User: What is the target, and where does the binder sit?

Target: MRILIDGDATPDIEKIAFLCDKYDIKMIVYCDMNHFFDYESVIMCDQGNDSVDYAILKDVKKGDLVITQDYGEAGMLLTKGAIVVHPSGFIIDSNNIDSLLMTRYINGKMRKHQLVKGPKKRTQETRKRFLETIEGIISNEI

Starting minibinder: QFRFSESQKKALELFQRIAQRFLDLAKNEDYRYEARHALETFFRKFALFIDSPEARELVERIYDKYKERL

In silico complex, binder last:
């Protein structure tokens, strides 16, 4: 198992790196040319719209863990057999991806009529849930 | 003759499934314009991640058929 990280969009990367070291999991960080990260594996991507997302989708393998809040990317990652975790700490899978995609692309009027939740503020509790979800996945794959 | 990988087949199935859900939503006239916009926005994002020209062309054909029905 590997963990693939968008270095510009993923919270708590240092804590994820600690979990990867603890469980001997390879972490690969993808970033554009404007960022520097001090991790074992860093892939530098060209600047441009979605270049990091495209690089992750090109490199991802079945069983890899990817963190994203982009439900379009998440849907594609699932078609490649990846495990997908949202930064708020829930797993994106075949049971919820359709609803997440519908909610993402429906405007506010439609969301109100379907009683879907709006965006949530990230809290310390959300961060703890996020890291616990990642550790739970990692520890079960060993 | 086009041969699609298992991941490409799953991506096509995902796109068709979501496009059909937007079409079903559009059966209610109150949501028809929102469903059309949602389909277009979803298609534009989805197409960015398809790396096979054959799979992209098929997704575009599916999108055009659904857009005409909305």

Expert: The target is a YaiI/YqxD family protein from Coprobacillaceae. Two helices of the 70-residue binder lie against a largely helical site, which mixes the target's hydrophobic Leu57, Met76, Leu101 and Met102 with its acidic Asp50, Asp53, Asp70 and Asp98. All structures and binding outcomes here are computed predictions, not laboratory measurements.

User: What do the binder mutations Lys10→Leu + Arg21→Glu do?

Expert: In the first helix, Lys10 rests on target Thr79, while Arg21 touches target Met102 and forms a salt bridge with Asp98. This candidate is far less likely to bind, by the model, and has no reliable placement. Glu21 may repel Asp98, though neither mutation is isolated.

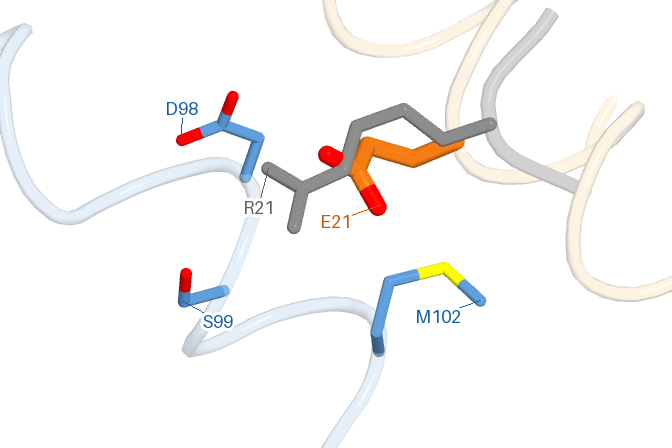
Arg21→Glu, with the old side chain gray, the new one orange, and target Asp98, Ser99 and Met102 blue. Here and below, any dashes link polar atoms that lie close in one sampled model; only those that persist from model to model count as bonds in the text.

User: What about Leu48→Asn, in the second helix?

Expert: Leu48 grazes target Asp50 and Tyr54. The predicted likelihood of binding is about the same, so the starting design remains the current lead. Asn48 lies against Tyr54, suggesting that this position tolerates a polar side chain.

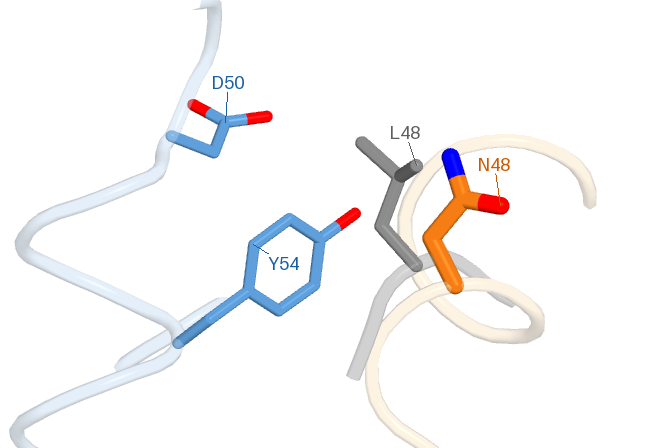
Leu48→Asn beside target Asp50 and Tyr54.

User: And Ile18→Lys + Phe49→Ile?

Expert: Ile18 contacts target Asp98 and Leu101; Phe49 covers target Asp53, Leu57 and Met76. The model finds binding far less likely and cannot place the binder with confidence. Burying a charge or shrinking a hydrophobic contact could be responsible.

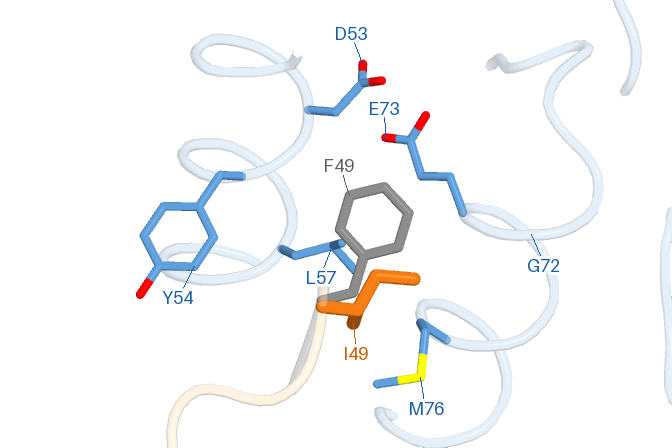
Phe49→Ile, overlaid on the earlier pose, near target Asp53, Leu57 and Met76.

User: How does Phe22→Tyr + Phe49→Leu fare?

Expert: Phe22 sits against target Met102, Tyr105 and Ile106, and Phe49 against the patch around target Met76. Binding is much less likely, by the model, with no dependable pose. The added hydroxyl may suit its greasy surroundings poorly, or leucine may not replace the ring.

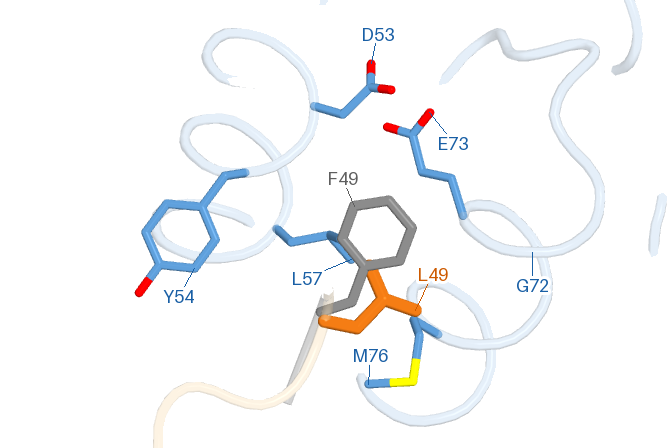
Phe49→Leu, overlaid on the earlier pose, near target Leu57 and Met76.

User: What happens with Ile18→Met + Arg21→Lys?

Expert: Both original residues touch target Asp98, with Ile18 also on Leu101 and Arg21 on Met102. This candidate is more likely to bind, by the model, and becomes the current lead. Met18 keeps the old contacts and adds Met102, while Lys21 keeps its neighbors without the salt bridge in this prediction. Methionine's flexible reach may help, but the credit belongs to the pair.

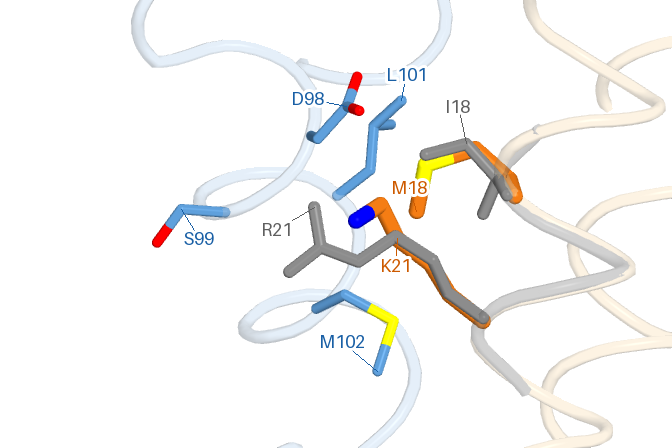
Ile18→Met + Arg21→Lys beside target Asp98, Leu101 and Met102.

User: And Lys45→Tyr?

Expert: In the current lead, Lys45 forms salt bridges from the second helix to target Asp50, Asp53 and Asp70. The model rates this candidate less likely to bind. Tyr45 touches target Gly72 and hydrogen-bonds to the Glu73 backbone, which probably cannot make up for removing a positive charge from an acidic cluster.

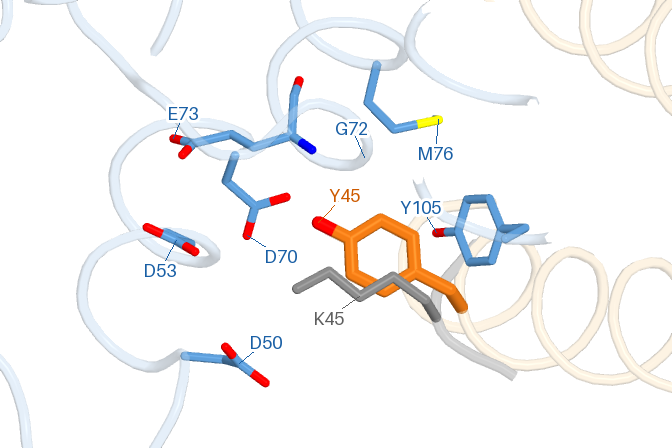
Lys45→Tyr among target Asp50, Asp53, Asp70, Gly72 and Glu73.

User: What does Ala38→Val do?

Expert: Ala38, in the second helix, meets target Tyr105 and Ile106. Predicted binding becomes less likely. Val38 keeps only Tyr105, and the binder's distant Ser7 and Ala11 lose contacts with target Thr79, so the branched side chain may shift how the binder sits.

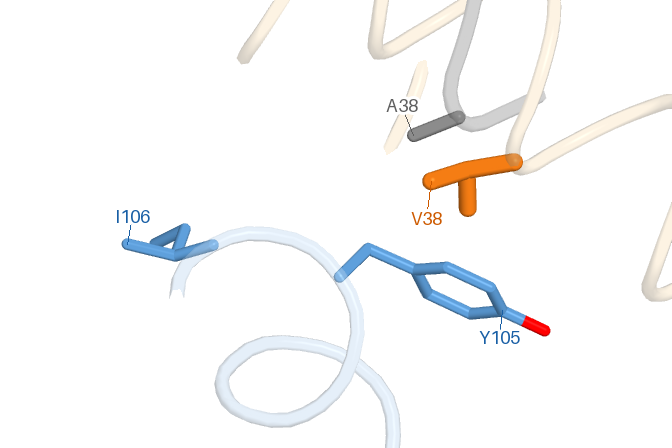
Ala38→Val beside target Tyr105 and Ile106.

User: How about Lys21→Asn?

Expert: Lys21 lies against target Asp98 and Met102. The candidate is about as likely to bind, by the model, and Lys21 stays. Asn21 touches only Met102, suggesting that the Asp98 contact from this position is dispensable.

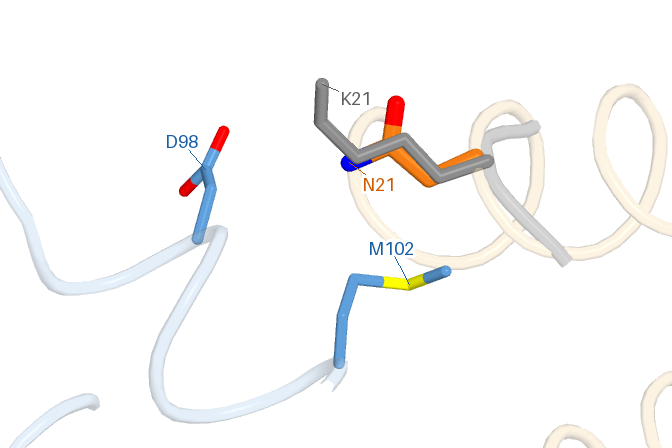
Lys21→Asn near target Asp98 and Met102.

User: And Ala35→Gln + Ile50→Gln?

Expert: Ala35 only brushes target Ile106, as Ile50 does target Met76. By the model, this pair is far less likely to bind. Neither glutamine holds a consistent target contact. The contacts don't explain the drop, though the binder's own packing might suffer.

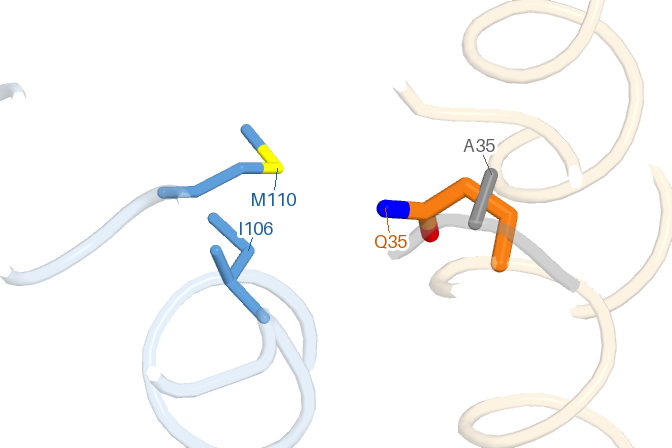
Ala35→Gln near target Ile106 and Met110.

User: What comes of Thr41→Gly + Phe42→Leu?

Expert: Both second-helix residues lean on target Tyr105, and Phe42 also on Leu101. The model makes binding more likely, and both mutations join the current lead. Gly41 and Leu42 touch the target only lightly, while binder Ser7 now settles against target Thr79 and Lys80. Less bulk may let the helices reseat, although the two effects cannot be separated.

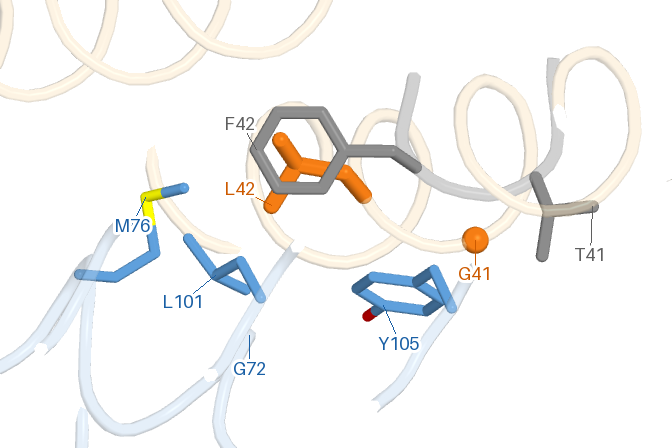
Thr41→Gly + Phe42→Leu near target Gly72, Met76, Leu101 and Tyr105.

User: What about Met18→His?

Expert: Met18 spans target Asp98, Leu101 and Met102. With histidine, the design is predicted less likely to bind. His18 keeps those neighbors, but binder Arg17 and Leu25 lose packing against the target. A rigid, polar ring may fit here less well than a flexible hydrophobic chain.

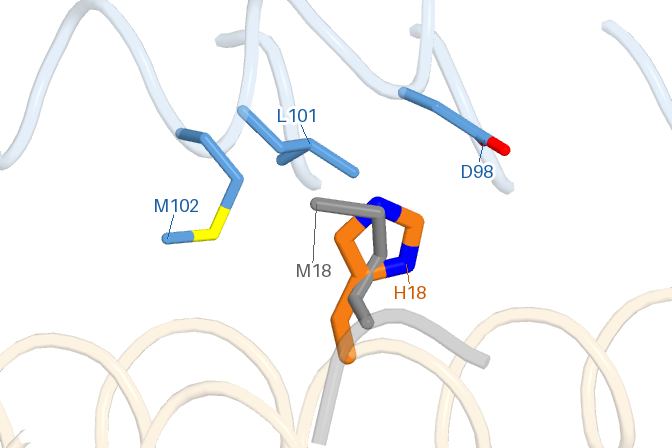
Met18→His against target Asp98, Leu101 and Met102.

User: And Lys45→Tyr + Phe49→Asn?

Expert: Lys45 pairs with the target's acidic cluster, and Phe49 contacts target Leu57, Met76 and Lys80. Binding is less likely in the model. Tyr45 meets target Gly72, Glu73 and Met76 and bonds to the Glu73 backbone, while Asn49 retains only Leu57. Lost salt bridges and lost hydrophobic coverage may both contribute.

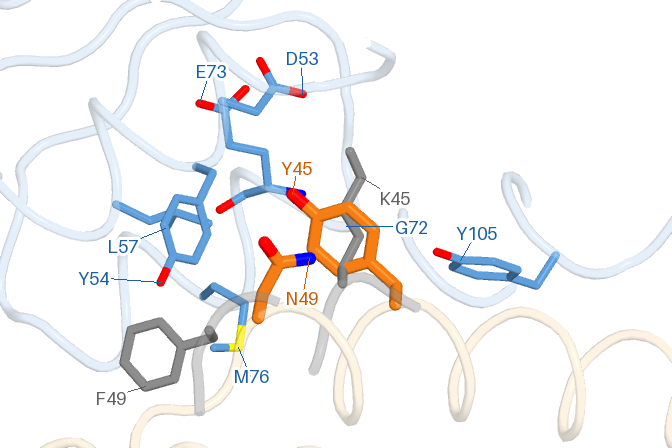
Lys45→Tyr + Phe49→Asn near target Leu57, Gly72, Glu73 and Met76.

User: How does Arg17→Leu + Lys45→Pro do?

Expert: Arg17 forms a salt bridge with target Asp98, as Lys45 does with the acidic cluster. The model judges this candidate far less likely to bind. Leu17 has no lasting contact, and Pro45 keeps just target Gly72. Losing both charges probably hurts, and proline may also distort the helix.

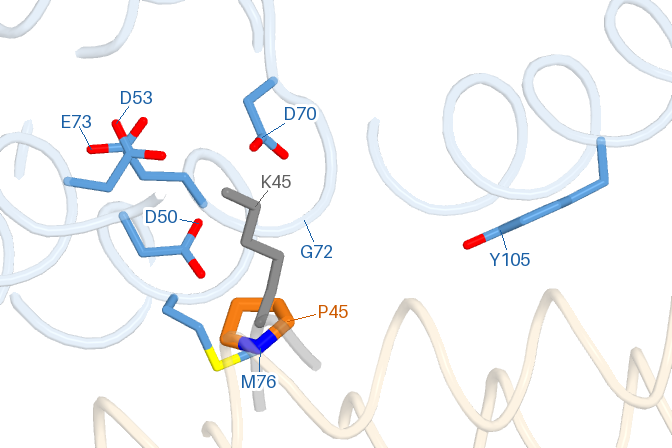
Lys45→Pro among target Asp50, Asp53, Asp70 and Gly72.

User: And Ala38→Lys?

Expert: Ala38 now contacts only target Tyr105. The lysine version is more likely to bind, by the model, and takes over as the current lead. Lys38 lies along target Met102 and hydrogen-bonds to the backbone of Leu101 and Thr103. Its long chain apparently brings an amine to carbonyl oxygens, which neither alanine nor valine can do.

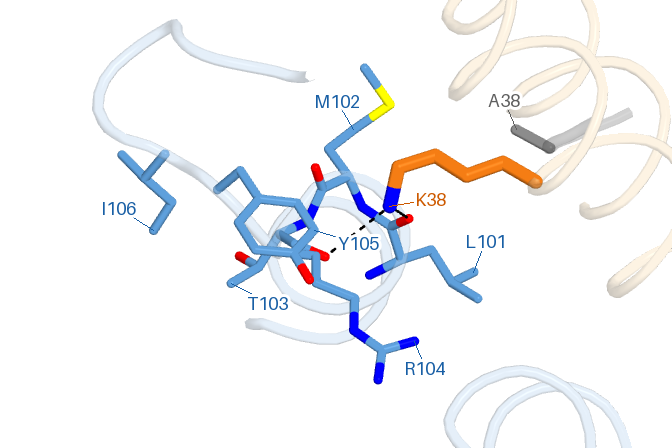
Ala38→Lys beside target Leu101, Met102, Thr103 and Tyr105.

User: What happens with Lys38→Phe + Asp51→Tyr?

Expert: Lys38 makes those backbone bonds, and Asp51, in a binder loop, hydrogen-bonds to target Tyr54. The predicted likelihood of binding falls sharply. Phe38 rests on target Tyr105 and Tyr51 on Tyr54, but the hydrogen bonds vanish at both positions, and ring contacts seem a poor substitute.

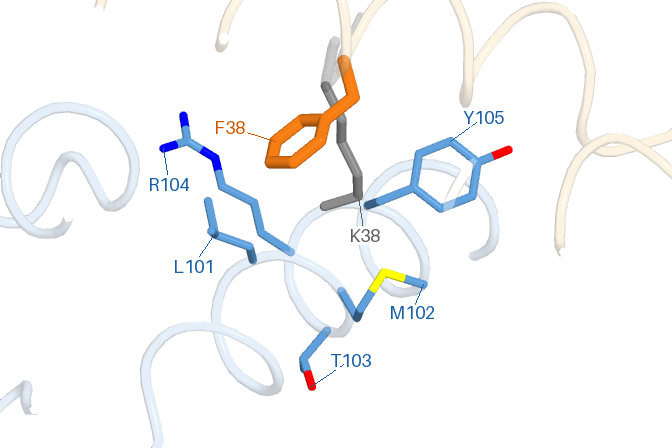
Lys38→Phe near target Leu101, Thr103 and Tyr105.

User: What about Arg17→Lys + Leu42→Ile?

Expert: Arg17 pairs with target Asp98, while Leu42 skims target Gly72, Met76 and Leu101. Binding becomes far less likely, by the model, and no trustworthy pose emerges. Charge and hydrophobicity are preserved, so shape may matter, through either arginine's forked tip or isoleucine's branching near the backbone.

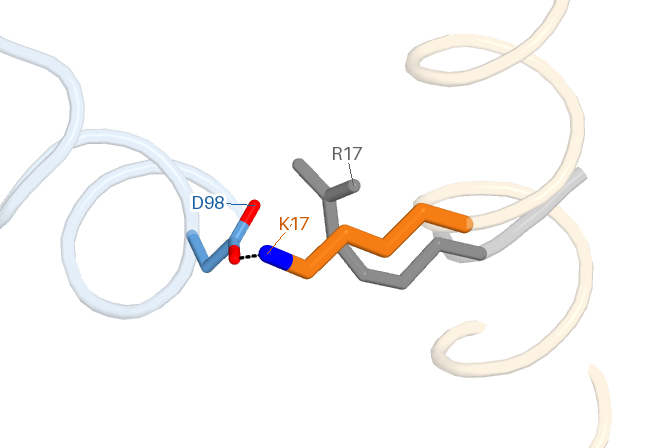
Arg17→Lys beside target Asp98.

User: And Ala11→Met + Leu48→Phe?

Expert: Ala11 just reaches target Met76 and Thr79, and Leu48 rests on target Asp50 and Tyr54. The model finds this candidate much less likely to bind. Met11 contacts target Thr79 and Lys80, Phe48 keeps only Asp50, and binder Lys45 loses its bridges to target Asp50 and Asp53. The added bulk may push those charges out of alignment.

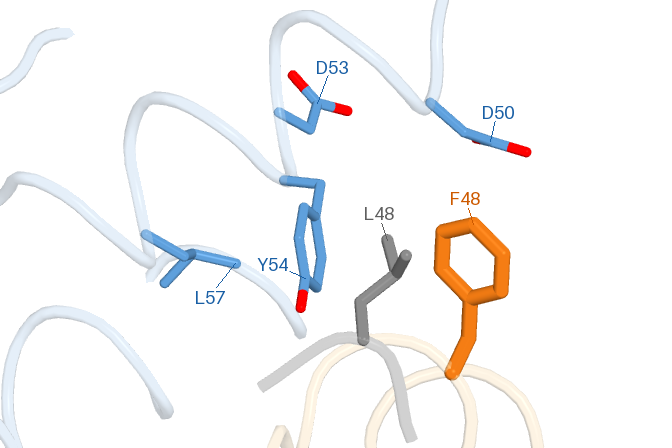
Leu48→Phe near target Asp50, Asp53 and Tyr54.

User: What does Arg17→Leu + Met18→Leu do?

Expert: Arg17 bridges to target Asp98, and Met18 covers target Asp98, Leu101 and Met102. This candidate is far less likely to bind, by the model, and its placement is uncertain. The missing charge is a plausible cause, and leucine's shorter reach may add to it.

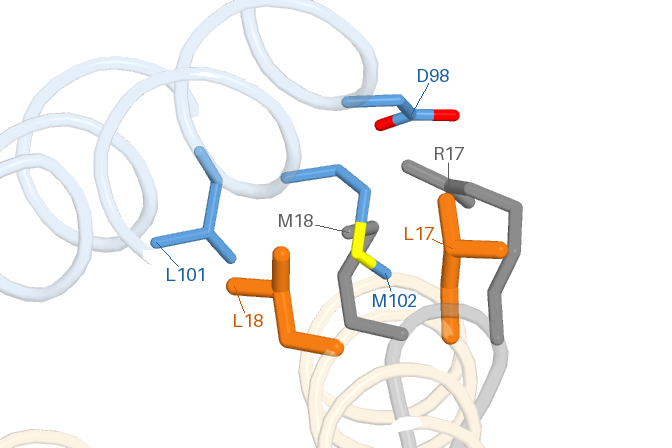
Arg17→Leu + Met18→Leu beside target Asp98, Leu101 and Met102.

User: Which design comes out best overall?

Expert: The current lead, carrying Ile18→Met + Arg21→Lys + Ala38→Lys + Thr41→Gly + Phe42→Leu. By the model, it is far more likely to bind than the starting design, and its interface is confidently predicted.

Final binder: QFRFSESQKKALELFQRMAQKFLDLAKNEDYRYEARHKLEGLFRKFALFIDSPEARELVERIYDKYKERL

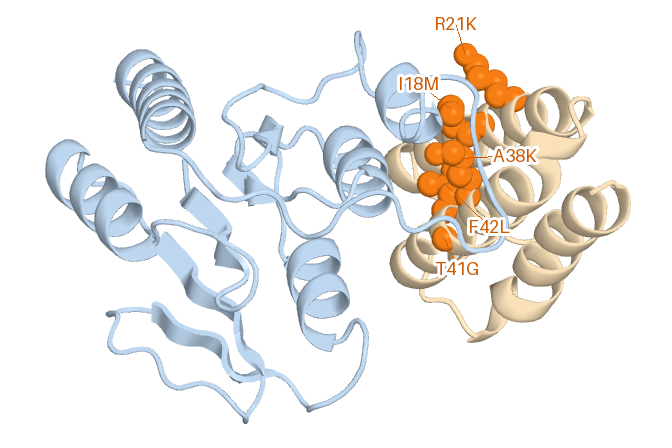
The final complex, with the target pale blue, the binder pale orange, and side chains that differ from the start as orange spheres.

User: What does this target want from a binder?

Expert: The predictions favor positive side chains facing the target's acids: binder Lys45 at Asp50, Asp53 and Asp70, and binder Arg17 at Asp98, although Arg17 is never mutated alone. In the final structure, binder Arg44 also pairs with target Asp50, and binder Lys21 with target Asp98. Lysine is favored at position 38 too, where it reaches the target backbone.

Beside those charges, they favor hydrophobic coverage: flexible Met18 on target Leu101 and Met102, and aromatic Phe49 on target Leu57 and Met76, the latter judged only from paired mutations. The smaller Gly41 and Leu42 are favored together, and Asp51 supplies a hydrogen bond to target Tyr54. Binder positions 21 and 48 each tolerate asparagine.

The predictions argue against tyrosine at 45, histidine at 18 and valine at 38. Paired mutations also suggest avoiding an acid facing target Asp98, proline within the second helix, a smaller side chain at 49, and added bulk at 11 and 48 together.